Client: The target is the PTS system mannose/fructose/N-acetylgalactosamine-transporter subunit IIB from Lacticaseibacillus.

Target sequence: MTISLLRIDERLIHGQTAYSWSVAYPADQFMIIDDTIAGDDFQKDLLEMAVPSGKMFKALTTDEAATYLRQSDYPATLIVVKTPAIILDLINKGVEIKLVNVGGMYYKPNRKEFSKTVFIDKEDQAIFKELVKQGVHLDMRTAPEDHSLNLADKL

Starting minibinder sequence: GATEEELVDNYEFTGEEKRQLYIATRASLEREIREKGLDLSEKEKGERFKEIYKENRKRHARILIELAQ

Predicted structure:
């Protein structure tokens, strides 16, 4: 039925962050979209342990997620991905996405700092620019109570 | 400095991380037995568990090291 939240976080589902976002954006289901993790039962088992009690969990490839999210009848879902490229792929596959939380993209060499928890290389910056052209709002916050910054203003 | 493999091999898991790793490794073994139709003795299960645990430990340590900034 609805995407309650679509969040970029390279740490995926972890501890208190998963809990606080699930309180702020109520959902019955958590979904990881990652082509490698979807086929990795060990990582799926570890990630499922981090999902708040009583929530459903899915780990899907991008193609599987696009098919699933185009349906008209699915539980309210909190989605986490590692990269903006996955989001652009979903849009190109017919998934309607209007809002993305940019929560955690962590320091690496060749990444520019946009916030304390968001560091983005040139390739991903270009993808974010394309998402903005597609009408996606980029809500840069680590936690739900943080002041929201529009990443598009800094691109 | 230490190589990536040295960091992985020497990574110190918390008690909770060890528990999660054990649970996930049991699930991996059960999945392998089911999918391949294996008929293992308890001793063979124990030996296979140790092999899977060793690999899963390395994979999990790599993930945790990569998440550290």
């Amino acid at each position: 039925m609805t995407i309650s939240l679509l969040r970029i976080d390279e740490r995926l589902i972890h501890g208190q962050t998963a809990y606080s976002w699930s309180v702020a954006y109520p959902a019955d289901q958590f979904m990881i979209i990652d082509d490698t993790i979807a086929g990795d039962d060990f990582q799926k088992d570890l990630l499922e342990m981090a999902v708040p009690s009583g929530k459903m969990f899915k780990a899907l490839t991008t193609d599987e997620a696009a098919t699933y999210l185009r349906q008209s009848d699915y539980p309210a879902t909190l989605i986490v991905v590692k990269t903006p490229a996955i989001i652009l792929d979903l849009i190109n596959k017919g998934v309607e996405i209007k809002l993305v939380n940019v929560g955690g993209m962590y320091y690496k060499p060749n990444r520019k700092e946009f916030s304390k928890t968001v560091f983005i290389d040139k390739e991903d910056q270009a993808i974010f620019k394309e998402l903005v052209k597609q009408g996606v709002h980029l809500d840069m916050r680590t936690a739900p109570e943080d002041h929201s910054l529009n990443l598009a203003d800094k691109l | 400095g230490a190589t990536e493999e040295e960091l992985v091999d020497n990574y110190e898991f918390t008690g909770e991380e060890k528990r999660q790793l054990y649970i996930a490794t049991r699930a991996s073994l059960e999945r392998e037995i089911r999918e391949k139709g294996l008929d293992l003795s308890e001793k063979e299960k124990g030996e296979r568990f140790k092999e899977i645990y060793k690999e899963n430990r390395k994979r999990h340590a790599r993930i945790l090291i990569e998440l550290a900034q």

Consultant: All structures and binding effects here are predicted by computation, not measured.

Client: What do the binder mutations N56Q and L67Y do together?

Consultant: The modelled interaction gets much weaker. In the starting binder's third helix, Asn56 rests against target Phe42, while Leu67 touches target Arg11 and makes a backbone hydrogen bond to it. Both replacements are larger, but the variant has no reliable placement, and neither can be blamed individually.

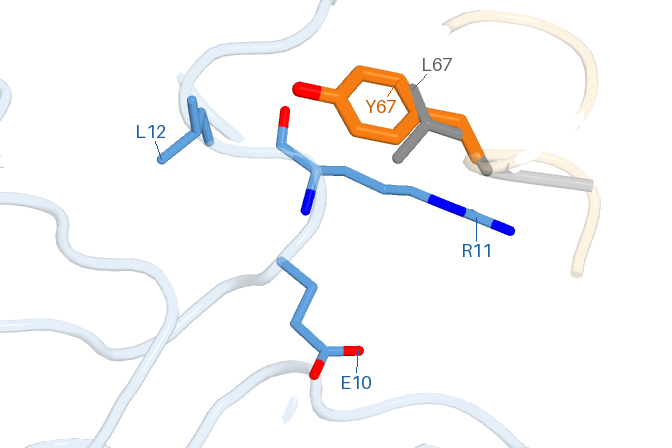
L67Y overlaid on the earlier pose near target Glu10, Arg11 and Leu12, with the old side chain gray, the new one orange and target residues blue. Here and below, any dashes link polar atoms that lie close in one sampled model; the text counts only contacts that most of the models share.

Client: What about N56L alone?

Consultant: It is predicted to diminish binding sharply. Leucine seems a natural partner for target Phe42, yet the binder no longer settles into a clear position. The contacts don't explain why.

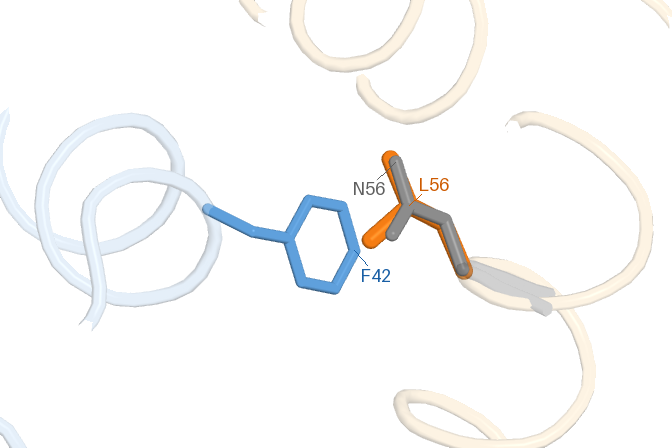
N56L overlaid on the earlier pose beside target Phe42.

Client: And Q20L with R31Q, in the second helix?

Consultant: That pair is expected to hurt badly. Binder Gln20 lies against target Met49, and binder Arg31 forms salt bridges with target Asp41 and Asp45. The variant's placement is uncertain. Losing the positive charge is a plausible cause, though Q20L may contribute.

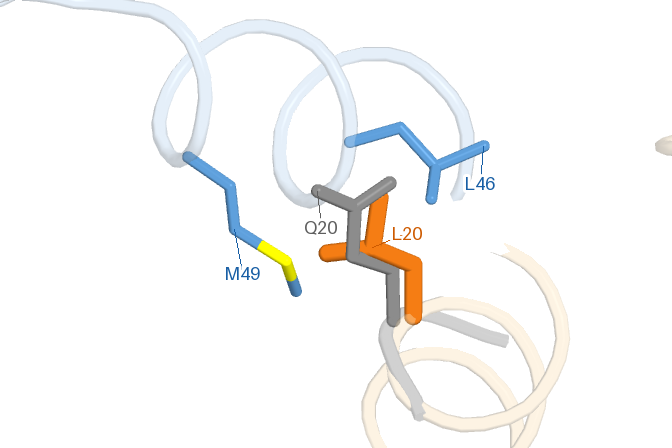
Q20L overlaid on the earlier pose near target Leu46 and Met49.

Client: Suppose N56L is combined with H60L?

Consultant: The modelled interaction gets stronger, and this variant becomes the template, the design that further mutations build on. Both leucines touch target Phe42, whereas binder His60 reached both Phe42 and Leu46 of the target. A close approach of like charges, binder Glu35 and target Asp41, also disappears. Since N56L alone fares so poorly, H60L makes the difference in this background, perhaps by completing a nonpolar patch around the ring.

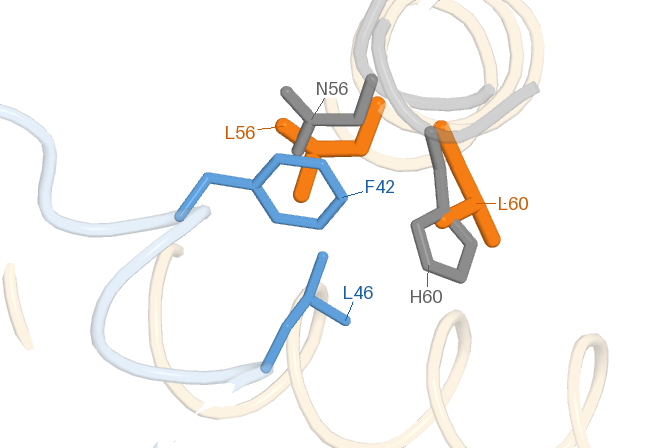
H60L and N56L with target Phe42 and Leu46.

Client: On that template, how do R31Q and L60A fare?

Consultant: They are computed to be highly unfavorable. Glutamine cannot keep the salt bridges to target Asp41 and Asp45, and alanine offers target Phe42 much less surface than leucine. No dependable binding arrangement emerges, and either loss could be responsible.

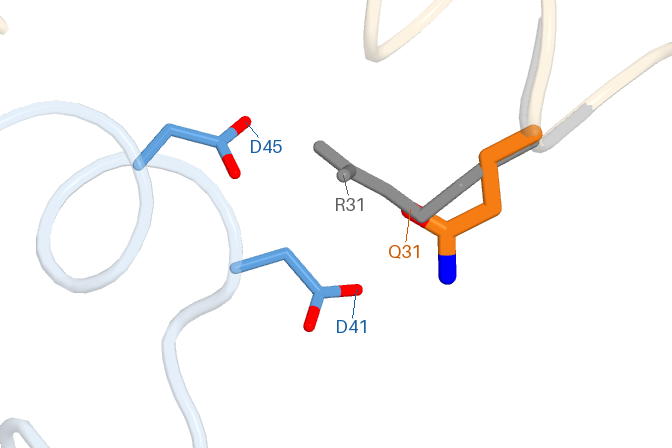
R31Q overlaid on the earlier pose near target Asp41 and Asp45.

Client: What happens with L21I and R59K?

Consultant: Predicted binding diminishes greatly, leaving the binder's position unresolved. Binder Leu21 only grazes target Phe42, but binder Arg59 lies against that ring and forms a salt bridge with target Asp40. Lysine keeps the charge without arginine's flat guanidinium group, which may matter, although the two mutations aren't separated.

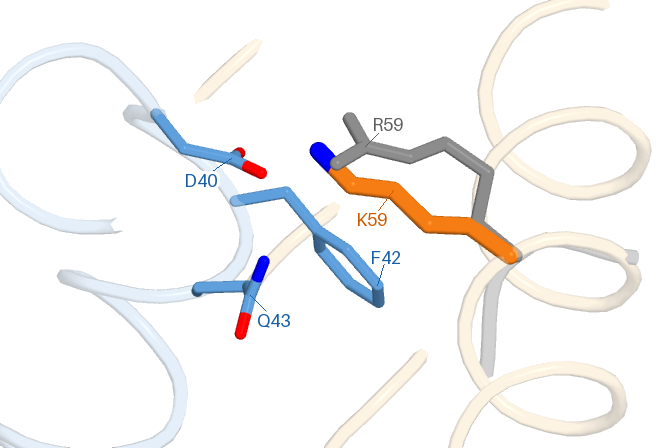
R59K overlaid on the earlier pose near target Asp40, Phe42 and Gln43.

Client: How about L56I?

Consultant: It is predicted to be very harmful. Binder Leu56 sits against target Phe42, and with isoleucine there is no trustworthy fit. Branching next to the backbone may suit the helix or the ring less well.

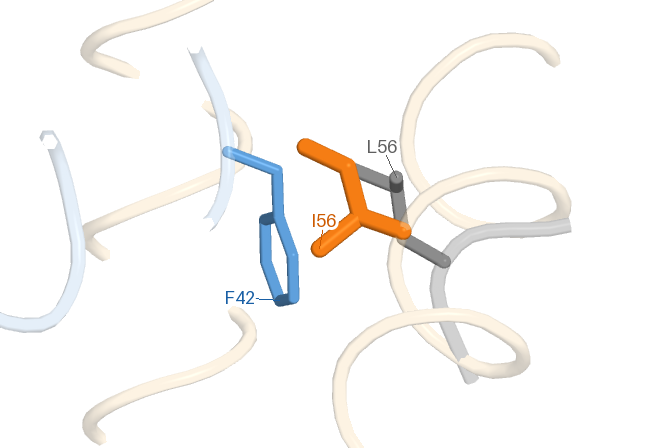
L56I beside target Phe42.

Client: What does Q20F do?

Consultant: It makes the modelled interaction far weaker. Binder Gln20 contacts target Met49, and aromatic rings often pair well with methionine, but this variant cannot be placed with confidence. The cause is unclear.

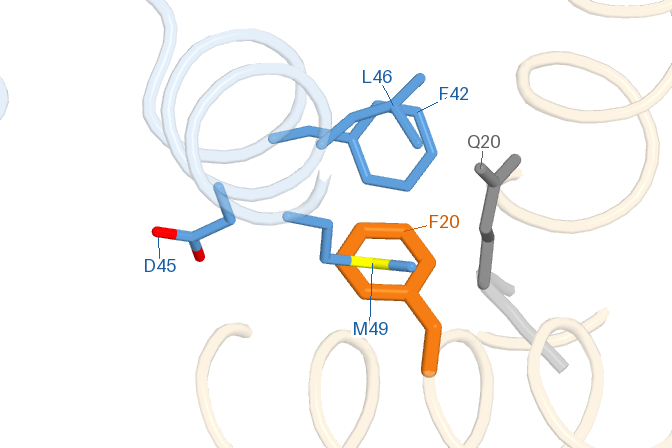
Q20F with target Phe42, Asp45, Leu46 and Met49.

Client: And Q20I together with L56V?

Consultant: These are expected to hurt severely. The residues touching target Met49 and Phe42 both become beta-branched, a shape that helices generally tolerate less well. That might explain the lack of a settled complex, without singling out either mutation.

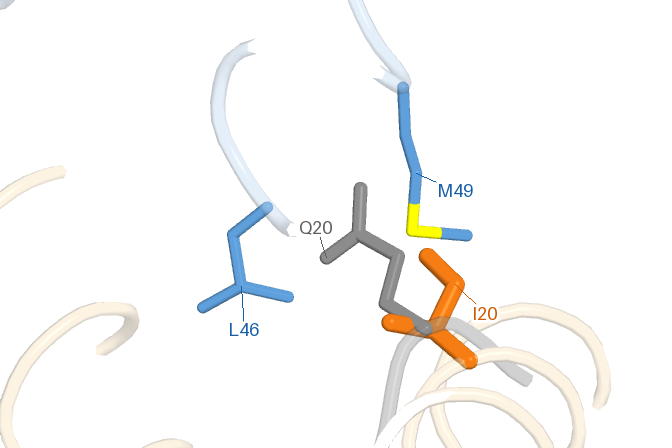
Q20I near target Leu46 and Met49.

Client: What is the effect of G15A?

Consultant: It is computed to be strongly unfavorable. Neither glycine nor alanine at this second-helix position keeps a consistent contact with the target. Elsewhere, binder Leu60 gains a contact with target Leu46, which doesn't account for the decline.

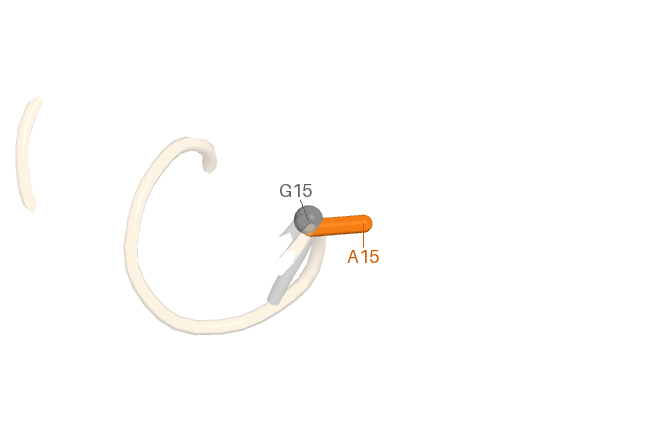
G15A with the old binder overlaid on the new pose and no target residue near enough to draw.

Client: How does A27L compare with the template?

Consultant: It is predicted to boost binding and is carried forward. In the second helix, binder Ala27 hardly reaches target Asp45, while leucine rests against it. The longer side chain probably fills spare room, since even a charged residue has carbon atoms to pack against.

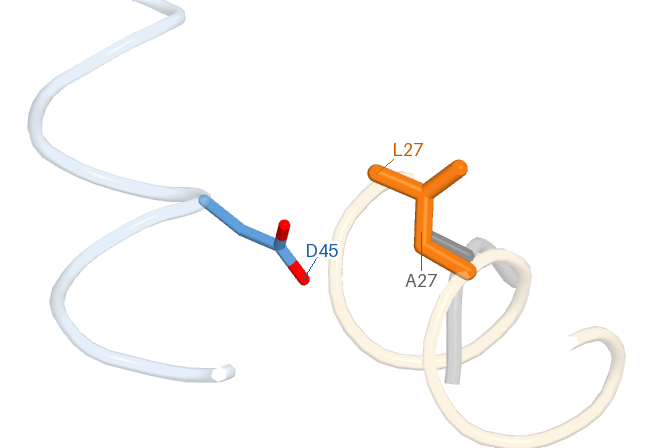
A27L beside target Asp45.

Client: What about K18R?

Consultant: It is predicted to be harmless but no real gain, so the template keeps Lys18. The charge is conserved, and neither side chain steadily engages the target.

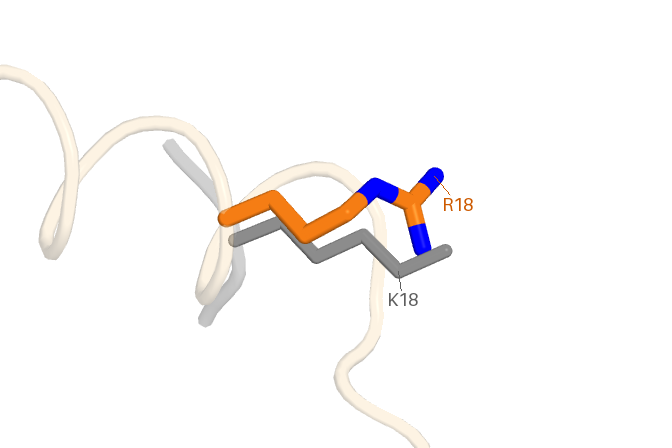
K18R, with no target residue near enough to draw.

Client: And L27F?

Consultant: The modelled interaction gets weaker. Phenylalanine touches target Asp45 just as leucine does, so the contacts alone give no reason. A rigid, bulkier ring may fit less comfortably beside the carboxylate.

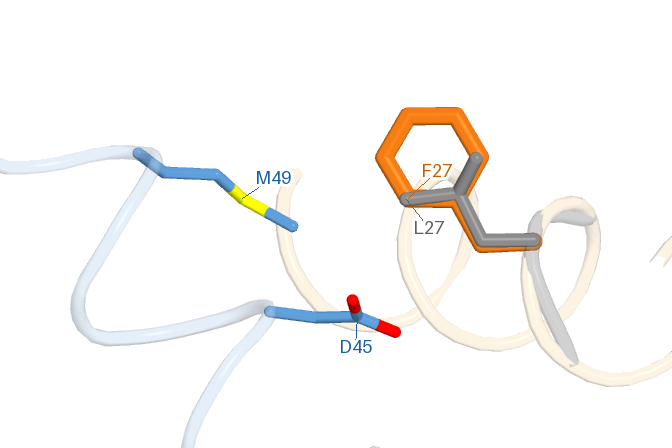
L27F near target Asp45 and Met49.

Client: What does Q20F do now that the template has Leu27?

Consultant: It is expected to hurt again, though less severely. Where glutamine touches only target Met49, the ring also reaches target Phe42, Asp45 and Leu46. Binder Ile63 picks up target Phe42 and Leu46, and binder Leu67 picks up target His14. However, binder Ile23 loses target Met49, and binder Leu27 loses target Asp45. The ring may be displacing useful neighbors, so added contacts need not mean a better design.

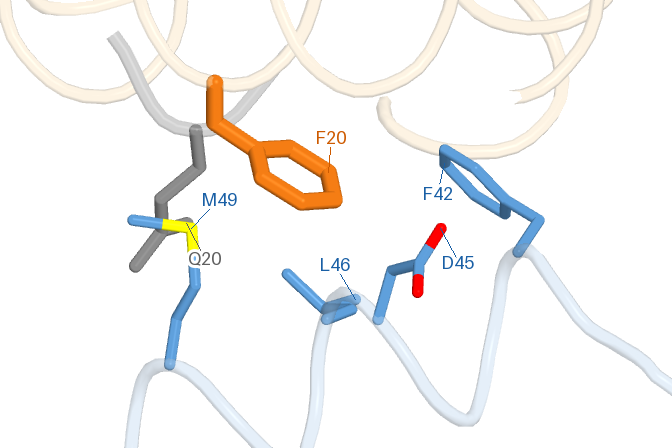
Q20F among target Phe42, Asp45, Leu46 and Met49.

Client: How does L60F fare?

Consultant: It is computed to be favorable and joins the template. Binder Leu60 by now touches both Phe42 and Leu46 of the target, and phenylalanine keeps those partners. Its broader surface probably covers this hydrophobic patch more fully.

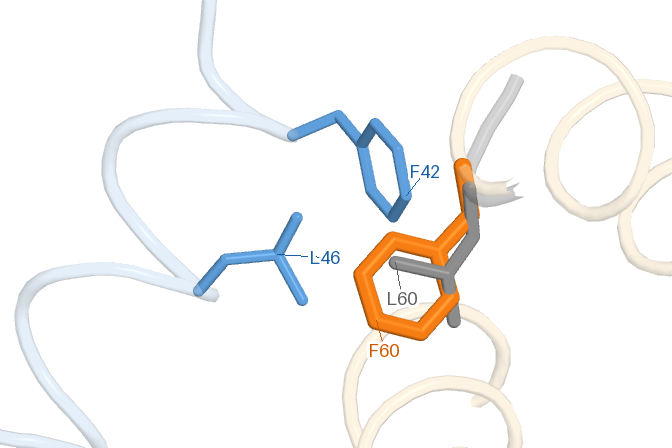
L60F with target Phe42 and Leu46.

Client: What comes of L56F with L67Q?

Consultant: The modelled interaction stays about the same, and neither mutation is kept. Binder Phe56 meets target Phe42 as leucine does. Binder Gln67 retains the contact with target Arg11 and adds a backbone hydrogen bond that the template lacks. Both changes could be neutral, or they could offset each other.

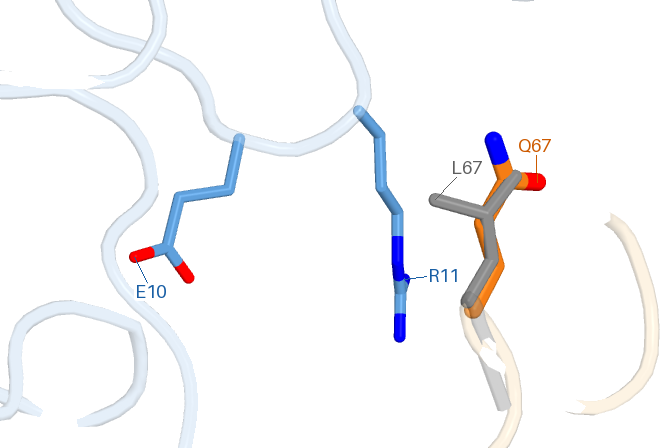
L67Q near target Glu10 and Arg11.

Client: What about R59M?

Consultant: It is predicted to diminish binding steeply, with no convincing placement. Methionine could in principle lie against target Phe42, but it cannot replace arginine's salt bridge to target Asp40. Nonpolar contact alone seems insufficient here.

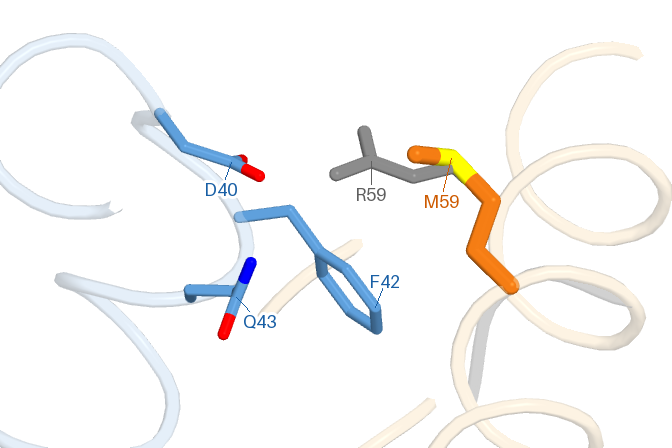
R59M overlaid on the earlier pose near target Asp40, Phe42 and Gln43.

Client: And R59E?

Consultant: That is predicted to be very harmful too, and the complex is again poorly defined. Glutamate gives up the salt bridge and would put a negative charge near target Asp40, probably adding repulsion.

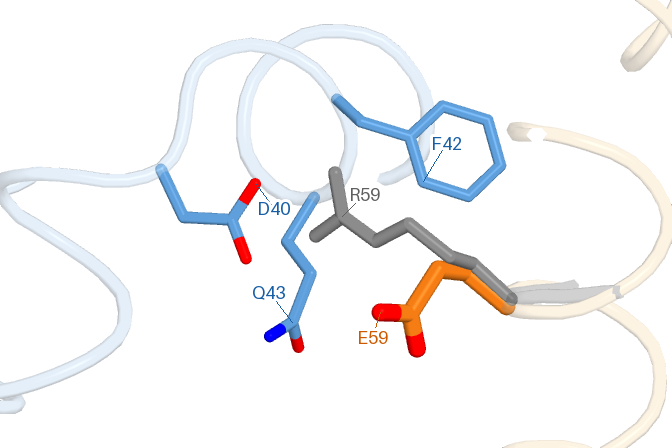
R59E overlaid on the earlier pose near target Asp40, Phe42 and Gln43.

Client: How do I23M and L27A do together?

Consultant: They are computed to be unfavorable. Binder Met23 keeps isoleucine's contact with target Met49, but binder Ala27 only brushes target Asp45. Lost packing there would fit the earlier A27L result, though I23M may play a part.

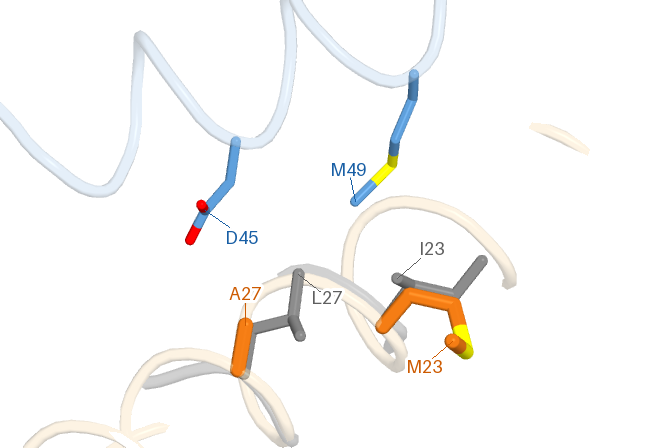
I23M and L27A with target Asp45 and Met49.

Client: Which design is best overall?

Consultant: The one carrying A27L, N56L and H60F, with position 60 reached by way of leucine. Its modelled interaction is far stronger than the starting design's, and its interface is predicted with confidence.

Final sequence: GATEEELVDNYEFTGEEKRQLYIATRLSLEREIREKGLDLSEKEKGERFKEIYKELRKRFARILIELAQ

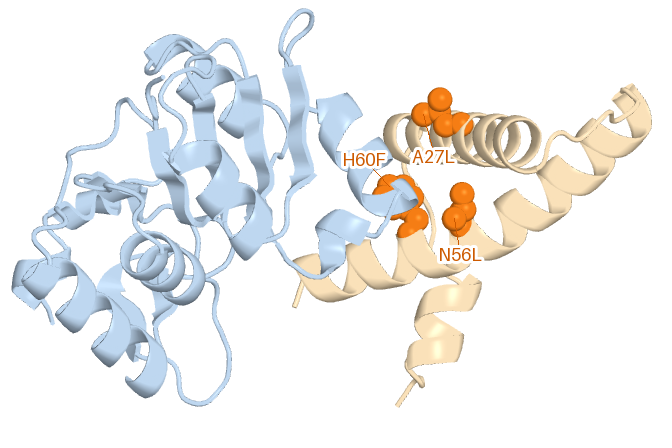
The whole final complex, with the target pale blue, the binder pale orange and side chains that differ from the start as orange spheres.

Client: So what does this target want from a binder?

Consultant: The predictions favor nonpolar cover for target Phe42 and Leu46, with positive charges facing the neighboring aspartates. Binder Phe60 spans both hydrophobic residues, while binder Ala24, Leu56 and Ile63 help surround the target's ring. Leucine at binder position 56 depends on its neighbor: it works with leucine or phenylalanine at 60, but fares badly with histidine.

They also favor arginine at binder position 59, pairing with target Asp40 while touching target Phe42, and at binder position 31, bridging target Asp41 and Asp45. The evidence for Arg31 comes only from paired mutations. At binder position 27, leucine suits target Asp45 better than alanine or phenylalanine. Binder Gln20 and Ile23 cover target Met49, and binder Leu67 meets target Arg11.

On the binder, the predictions argue against replacing either arginine, putting beta-branched residues at 56, or swapping Gln20 for phenylalanine and possibly other hydrophobic residues. They also favor keeping Gly15 over alanine, even though it has no lasting contact with the target.